Designing a helical minibinder against small nuclear ribonucleoprotein E

The site on small nuclear ribonucleoprotein E from saccharomyceta posed a mixed chemical problem. A greasy helix lay beside β-strands that offered both hydrophobic side chains and backbone groups seeking hydrogen bonds, with charged residues nearby. A binder had to cover the nonpolar surface without leaving polar atoms stranded. Every structure and effect described here was computed, and none rests on a binding measurement.

The target sequence was: MTGRGGGGGGGRRVLLPPINMIFKLLQTNSTVSIWLYEQIAIRIEGKIRGFDEFMNLVIDDAIEVGQVTKTNETETRRPLGRILLKGDNVSLIQSLSG

The starting design, a three-helix minibinder of 73 residues, was: SIERYLEELQPIIEELFEEVAKVKTYKDAFKVMRRFAERFREELRKRGASEEEVREVIGLILGAALIYKISLQ

Computed backbone of the complex, before any changes:
């Protein structure tokens, strides 16, 4: 054992949990709301599945949520299925779980 | 197998999760993820992973890291 007298980190350092935590995060992932730089009139709701080889965010059960119009007080919602989002276009992600 | 690679990469995955937790914006989180993707690719190739395995493992790790960051809000 080569204890590191270095430095005074707090006592909360823990090893990452085993592989099960990664799959648990992906399996119990709640629906998120995704706001976009380029598309201020819409946002995306869906479940994060992961990233593809081009660093696109993969979203399952995606729904396009559109702005309220003056003749309709409710947001428009259009199912999109699985979509890919460029990370550079994402401005904010929020969990929708209560 | 994918599971073996994830276990072997655990120290680097831990670094990634710590770094994404520290940044304030998702733009910066994606930059951190991109940097770590290069490290993961190198390590996986050294271990003989196929290109398909490289893509799959990296995608899972980065997806989990993003979900972890969101959970911290």
């Amino acid at each position: 054992m080569t204890g590191r007298g270095g430095g005074g980190g707090g006592g909360r350092r823990v090893l990452l949990p085993p592989i099960n935590m990664i799959f648990k995060l992906l399996q119990t992932n709640s629906t998120v709301s995704i706001w976009l730089y380029e598309q201020i009139a819409i946002r995306i709701e869906g479940k994060i599945r992961g990233f593809d080889e081009f660093m696109n965010l993969v979203i399952d059960d995606a729904i396009e949520v559109g702005q309220v119009t003056k003749t309709n007080e409710t947001e428009t919602r259009r199912p999109l299925g699985r979509i890919l989002l460029k990370g550079d276009n994402v401005s904010l992600i929020q969990s929708l779980s209560g | 197998s994918i599971e073996r690679y994830l276990e072997e990469l655990q120290p680097i995955i831990e670094e990634l999760f710590e770094e994404v937790a520290k940044v304030k914006t998702y733009k910066d989180a994606f930059k951190v993820m991109r940097r770590f993707a290069e490290r993961f690719r190198e390590e996986l190739r050294k271990r003989g992973a196929s290109e398909e395995e490289v893509r799959e493992v990296i995608g899972l790790i980065l997806g989990a890291a993003l979900i972890y960051k969101i959970s911290l809000q």

Each candidate was made from the best design so far, called the parent sequence, and compared with it. Substitutions always refer to the binder.

The first candidate combined Y26E and G59A. Binder Tyr26 had rested on target Leu92 and Ile93 and hydrogen-bonded to the Ile93 backbone, while Gly59 grazed target Gly50 and Phe51. The pair scored below the parent sequence and was dropped. Both new residues kept the old contacts, so the cause was unclear, although a carboxylate may have been uncomfortable against hydrophobic side chains.

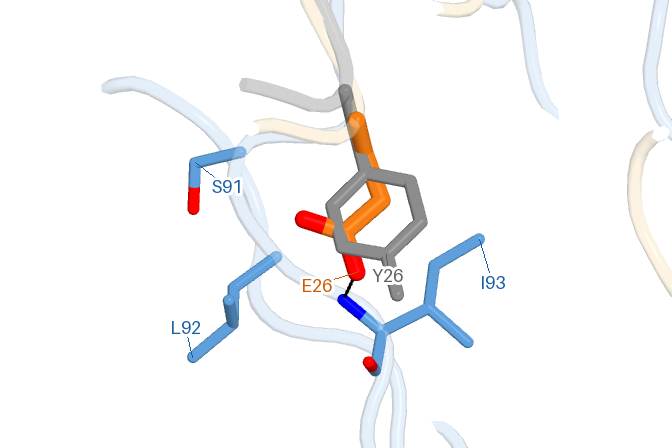
Y26E beside target Ser91, Leu92 and Ile93, with the old side chain gray, the new one orange and target residues blue. Throughout, dashed lines are the polar contacts of just the one model drawn; the description keeps to bonds found in a majority of the models.

L60I, L62N, L66T and I67L came together in the binder's third helix. The original residues had covered a hydrophobic stretch of the target including Leu25, Leu26, Ile48, Phe51, Met55, Leu57 and Ile93. The calculation strongly disfavored this candidate, and it could not be placed reliably on the target. Polar asparagine and threonine plausibly spoiled the nonpolar face, though no substitution was tested alone.

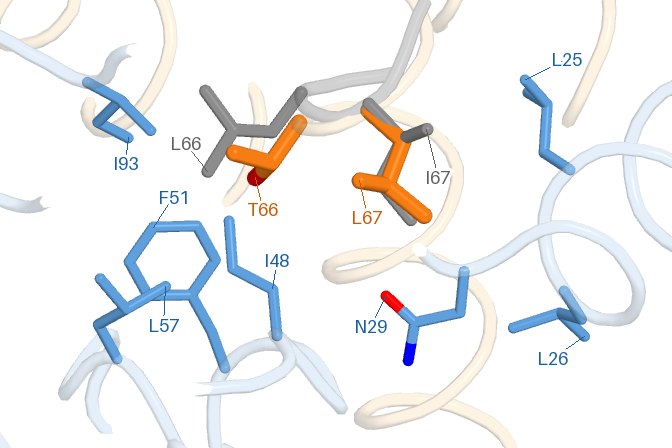
I67L and L66T with target Leu25, Leu26, Ile48, Phe51, Leu57 and Ile93.

Q10D and E14K altered the first helix, where Gln10 had brushed target Pro17 and Pro18 and Glu14 lay against target Leu16. Predicted binding was essentially unchanged, and the parent sequence stayed. Asp10 remained peripheral and Lys14 still reached Leu16, suggesting that charge mattered little there.

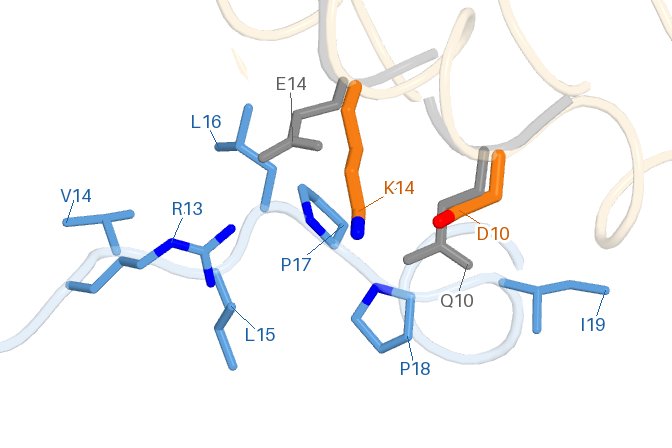
E14K and Q10D near target Leu16, Pro17, Pro18 and Ile19.

The next candidate carried E3A and R34K, replacing residues that had touched target Phe23 and Met55, respectively. It scored level with the parent sequence and was not adopted. Lys34 preserved the Met55 contact. Ala3 lost hold of the target, but binder Glu7 picked up target Ile19, perhaps compensating.

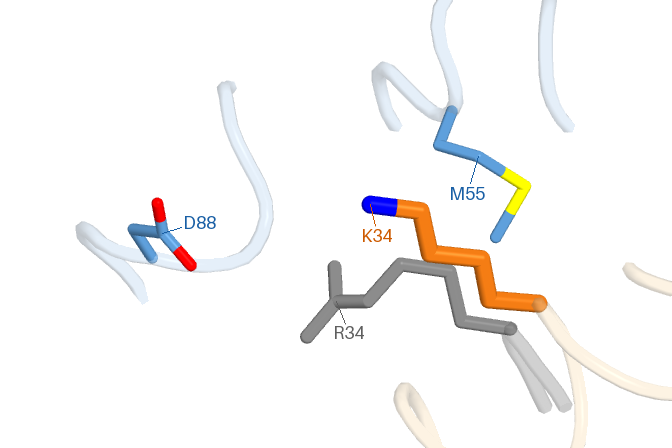
R34K with target Met55 and Asp88.

E3M and Q10E revisited binder Glu3, on target Phe23, and Gln10, at the fringe of target Pro17 and Pro18. The calculation had no real preference, so the parent sequence remained. Met3 reached both Ile19 and Phe23 of the target, and Glu10 made only glancing contact. Extra hydrophobic surface at this end of the helix apparently added little.

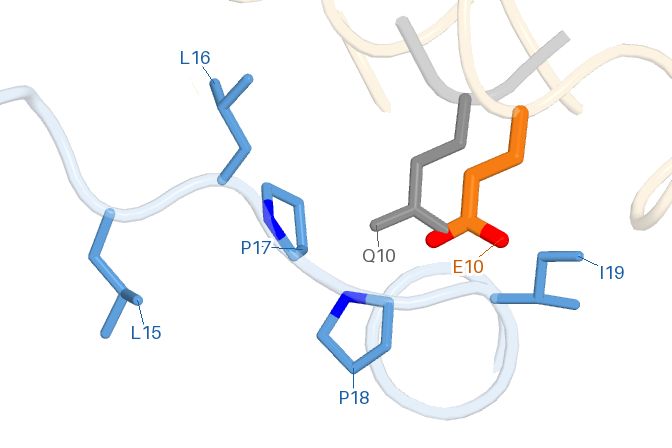
Q10E near target Pro17, Pro18 and Ile19.

E18W and L60E changed Glu18, which had no persistent partner on the target, and Leu60, which leaned on target Leu26. The result was again about even, and neither was kept. Trp18 stayed clear of the interface and Glu60 only skimmed Leu26, implying that the leucine had contributed modestly.

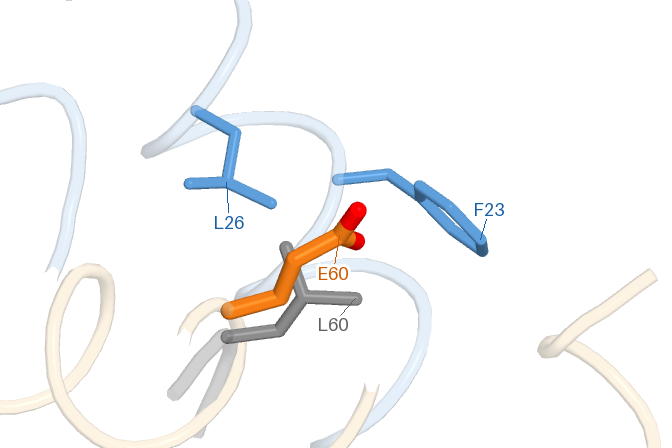
L60E beside target Phe23 and Leu26.

A37R and I67R introduced two arginines. Binder Ala37 had scarcely reached target Met55, whereas Ile67 sat against target Leu25, Leu26, Asn29 and Ile48. The pair was predicted to strengthen binding and became the parent sequence. Arg37 lay on Met55 and hydrogen-bonded to the backbone of target Glu53. Arg67 retained the contacts with both leucines and bonded to the Ile48 backbone. Arginine probably suited these places because its aliphatic stem can cover nonpolar surface while its guanidinium donates hydrogen bonds to carbonyls. The gain could not be divided between the two.

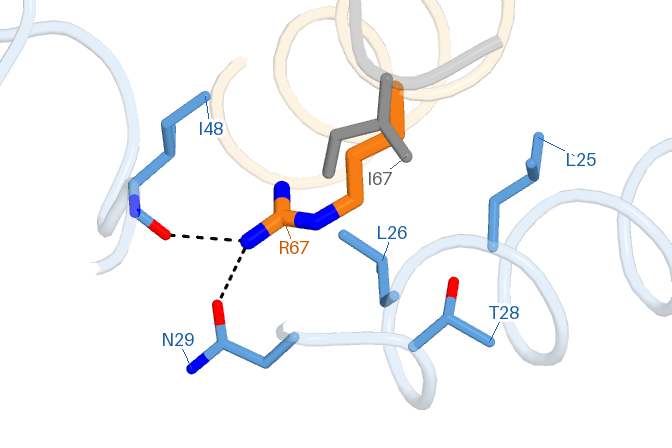
I67R among target Leu25, Leu26, Thr28, Asn29 and Ile48.

L62F and G63F followed. Binder Leu62 had contacted target Phe51 and Met55, and Gly63 only just met target Leu26. This candidate scored above the parent sequence and replaced it. Phe62 kept the leucine's partners and added target Glu53, while Phe63 spanned target Leu26, Ile48, Arg49, Gly50 and Phe51. Binder Arg41 also formed a salt bridge with Glu53. The rings likely improved the fit, with Phe63 filling space between the target's helix and strands that glycine had left empty.

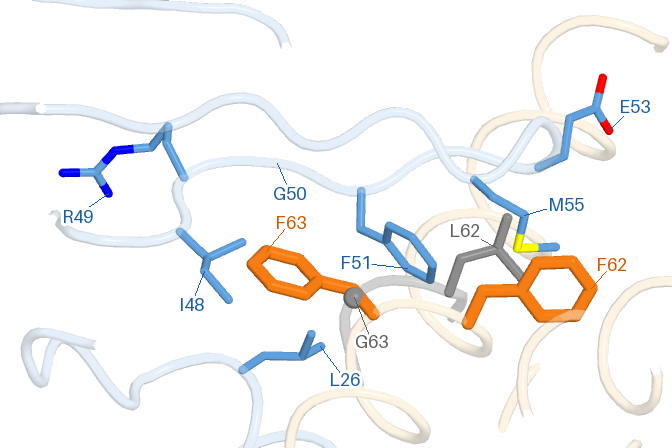
L62F and G63F against target Leu26, Ile48, Gly50, Phe51, Glu53 and Met55.

Another candidate joined I13S, A64E, R67K and I70M. Ile13 and Ala64 had touched target Ile22, Ala64 also met target Leu26, and Ile70 rested on target Ile93. Arg67 by then hydrogen-bonded to the target backbone at Leu25, Thr28 and Ile48. The set scored far below the parent sequence, gave no trustworthy bound structure and was discarded. Lysine may have been unable to reproduce arginine's spread of bonds, but polar side chains facing Ile22 could equally have been responsible.

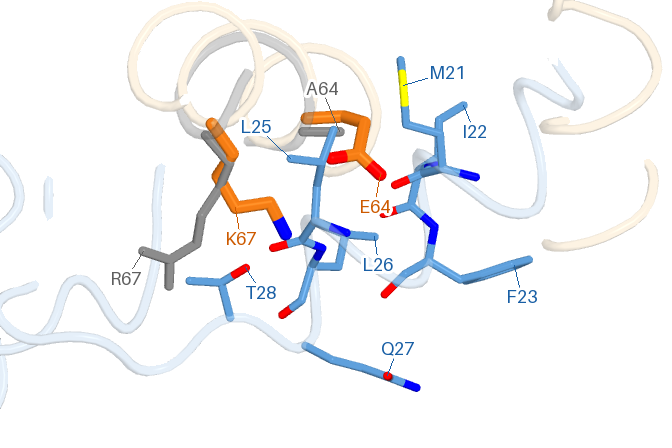
R67K and A64E, laid onto the earlier design's pose, with target Ile22, Leu25, Leu26 and Thr28.

L6I, Q10W, E19R and Y26A were then tried together. Leu6 had contacted target Ile19 and Phe23, Gln10 touched target Pro18, and Glu19 had no stable partner. Tyr26 still lay on target Leu92 and Ile93, bonded to the latter's backbone. The calculation favored this combination, which became the parent sequence. Ile6 settled on Pro18 and Ile19, Trp10 spread across target Arg4, Pro18, Met21 and Ile22, and Arg19 remained out of contact. Ala26 lay against target Val90, Leu92 and Ile93 and made a backbone-to-backbone hydrogen bond with target Ser91. The broad indole probably buried more of the target helix, and alanine may have let the binder's main chain approach the strand, though neither effect was isolated.

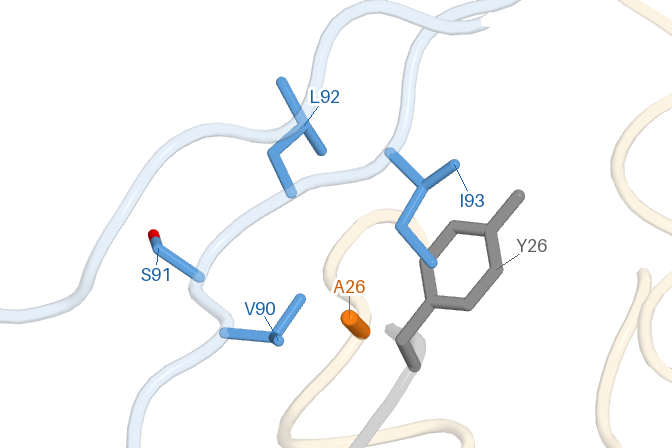
Y26A along target Val90, Ser91, Leu92 and Ile93.

L60M and F62L replaced Leu60, now on target Ile22 and Leu26, and Phe62, on target Phe51, Glu53 and Met55. They were predicted to weaken binding greatly and were rejected. Met60 shifted to target Phe23 and Leu26. Leu62 no longer reached Glu53, the salt bridge from binder Arg41 disappeared, and binder Phe63 lost Phe51. Since position 60 had earlier tolerated glutamate, the missing ring was the likelier cause.

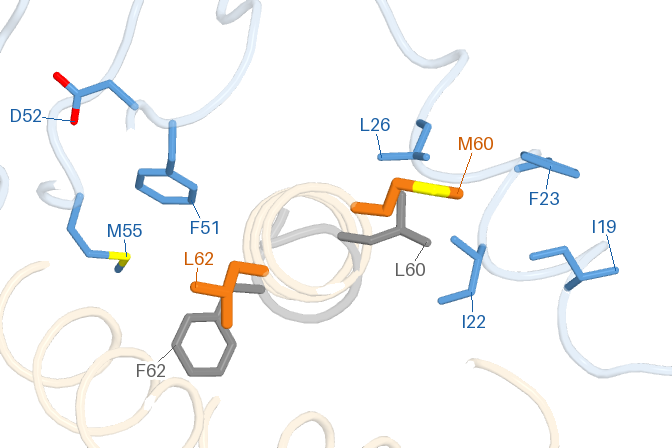
L60M and F62L with target Ile22, Phe23, Leu26, Phe51 and Met55.

I6M and R41L changed Ile6, which sat on target Pro18 and Ile19, and Arg41, the salt-bridge partner of target Glu53. The candidate was disfavored by the calculation and set aside. Met6 held only Ile19, Leu41 made no lasting contact, and binder Arg37 lost its hydrogen bond to Glu53. Loosening this polar network was a plausible cost, alongside the lost proline contact.

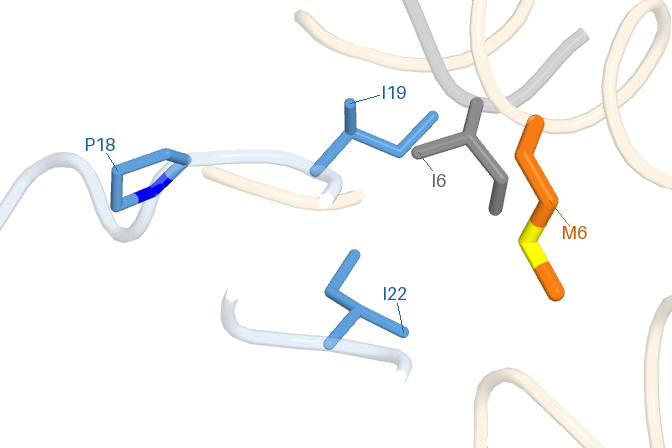
I6M near target Pro18, Ile19 and Ile22.

F62K and F63I exchanged both adjacent rings, which had covered target Leu26, Ile48 through Phe51, Glu53 and Met55. This candidate fell far below the parent sequence, which was retained. Lys62 touched Phe51 and Met55 but did not engage Glu53 despite its complementary charge, and Ile63 reached only Leu26 and Gly50. Neither shape seemed able to replace a flat aromatic surface.

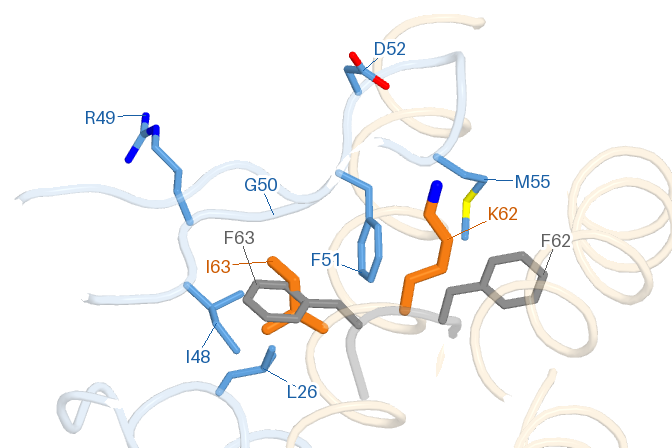
F63I and F62K with target Leu26, Ile48, Gly50, Phe51 and Met55.

K27G was paired with R67F. Lys27 had lightly touched target Tyr37, Val90 and Ser91. Arg67 lay against target Leu25 and Leu26 and hydrogen-bonded to target Asn29 and the backbones of Thr28 and Ile48. The pair was heavily disfavored and dropped, with no dependable binding arrangement emerging. Phenylalanine could supply none of those bonds, and glycine may also have destabilized the binder's second helix.

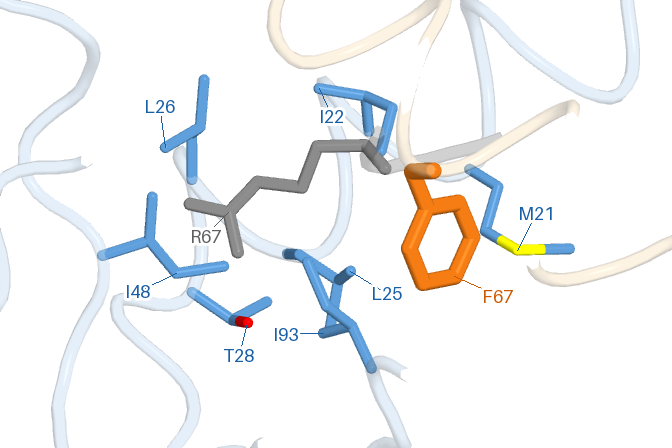
R67F among target Ile22, Leu25, Leu26, Thr28 and Ile48.

E14L and F62V replaced Glu14, by then just brushing target Arg4 and Gly5, and Phe62, on target Phe51, Glu53 and Met55. Predicted binding weakened sharply, so the parent sequence stood. Leu14 made no consistent contact, Val62 reached only Phe51, and binder Leu60 came away from the target helix. Valine was probably too short for the space the ring had occupied.

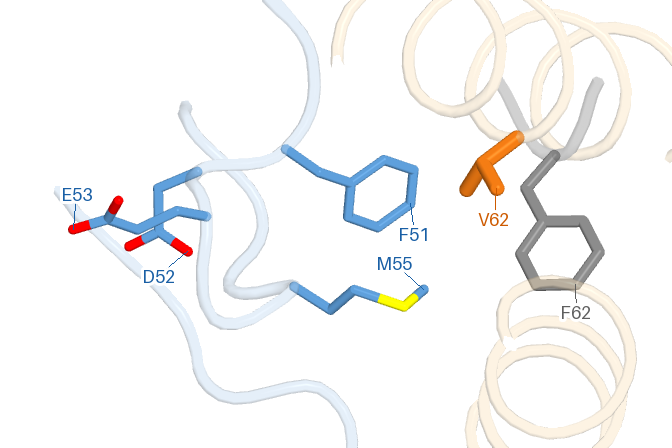
F62V with target Phe51, Asp52, Glu53 and Met55.

R37E and F63L altered Arg37, bonded to the backbone of target Glu53, and Phe63, which bridged target Leu26 and Ile48 through Phe51. The candidate ranked below the parent sequence and was not kept. Glu37 lost the bond and only grazed target Met55, while Leu63, like isoleucine, held just Leu26 and Gly50. Both reduced coverage and a negative charge near Glu53 could have contributed.

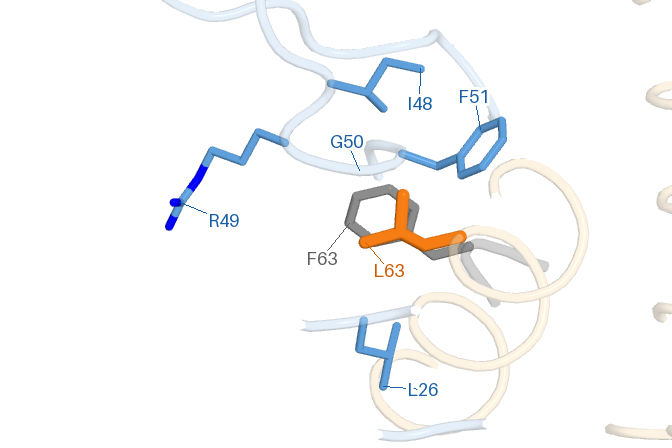
F63L against target Leu26, Ile48, Arg49, Gly50 and Phe51.

K24F and F63W changed Lys24, a loop residue at the edge of target Leu92, and again Phe63, between target Leu26 and the strands. They were predicted to weaken binding and were left behind. Phe24 packed against Leu92 and Trp63 kept all of phenylalanine's partners, so the contacts offered little explanation. Binder Phe30 did lose target Leu57, possibly because the larger indole shifted the fit.

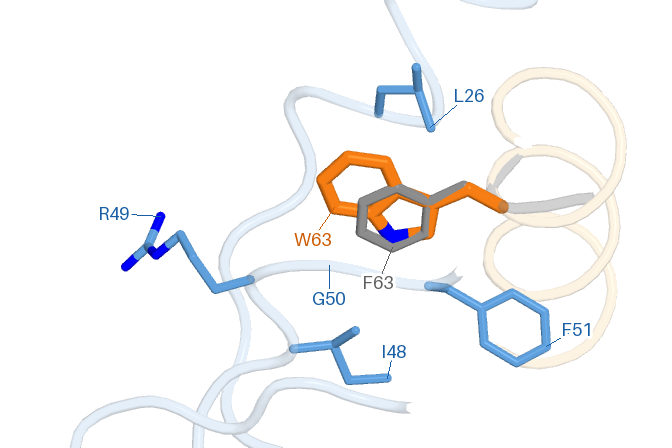
F63W against target Leu26, Ile48, Arg49, Gly50 and Phe51.

I6V, T25Y, F30L and R55K formed another candidate. Ile6 had rested on target Pro18 and Ile19, Thr25 skirted target Ser91 and Leu92, and Arg55 skirted target Glu53. Phe30 contacted target Phe51, Met55, Leu57, Gly87 and Val90. The set scored far below the parent sequence and was rejected. Leu30 lost Leu57 and Val90 while the other replacements kept their contacts, making an underfilled hydrophobic patch the leading suspect.

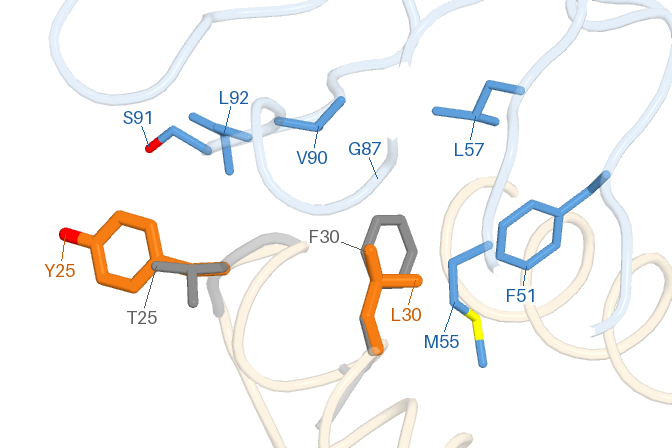
F30L and T25Y with target Phe51, Met55, Leu57, Val90, Ser91 and Leu92.

R37K and F62L replaced Arg37, bonded to the target Glu53 backbone, and Phe62, on target Phe51, Glu53 and Met55. The calculation strongly disfavored them, leaving the parent sequence in place. Lys37 preserved the hydrogen bond, but Leu62 again lost Glu53, binder Arg41 lost its salt bridge, and binder Phe30 slipped off target Met55 and Leu57. The echo of the earlier F62L candidate suggested that this ring helped organize its neighbors.

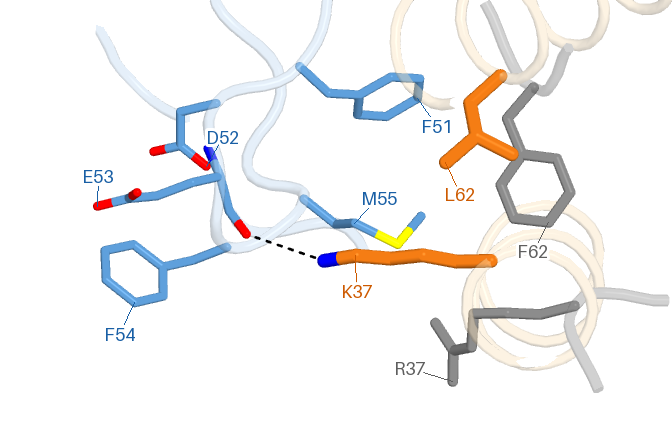
F62L and R37K with target Phe51, Asp52, Glu53, Phe54 and Met55.

The best design carried L6I, Q10W, E19R, Y26A, A37R, L62F, G63F and I67R. It scored far above the starting design, with a confidently predicted interface.

Its sequence was: SIERYIEELWPIIEELFERVAKVKTAKDAFKVMRRFRERFREELRKRGASEEEVREVIGLIFFAALRYKISLQ

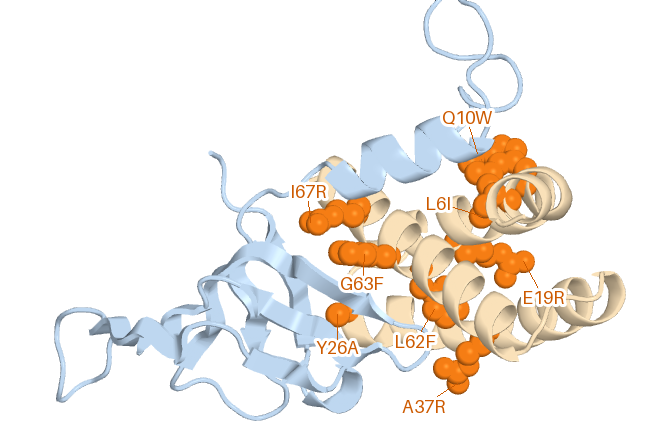
The final complex, with the target pale blue, the binder pale orange and side chains that differ from the start shown as orange spheres.

Taken together, the predictions favor a phenylalanine core: binder Phe30 and Phe62 around target Phe51 and Met55, and Phe63 between target Leu26 and the strands. Around it they favor long hydrogen-bond donors, with Arg67 reaching the backbone of target Thr28 and Ile48, and Arg37 and Arg41 addressing target Glu53. A broad ring at binder position 10 over target Pro18, Met21 and Ile22, and a small residue at 26 beside target Ser91, belonged to a favored combination. Because substitutions always came in groups, these assignments remain inferences. The calculations argue against smaller or polar replacements in the core, tryptophan at 63, lysine or phenylalanine at 67, and acidic residues at binder positions 26, 37 and 64.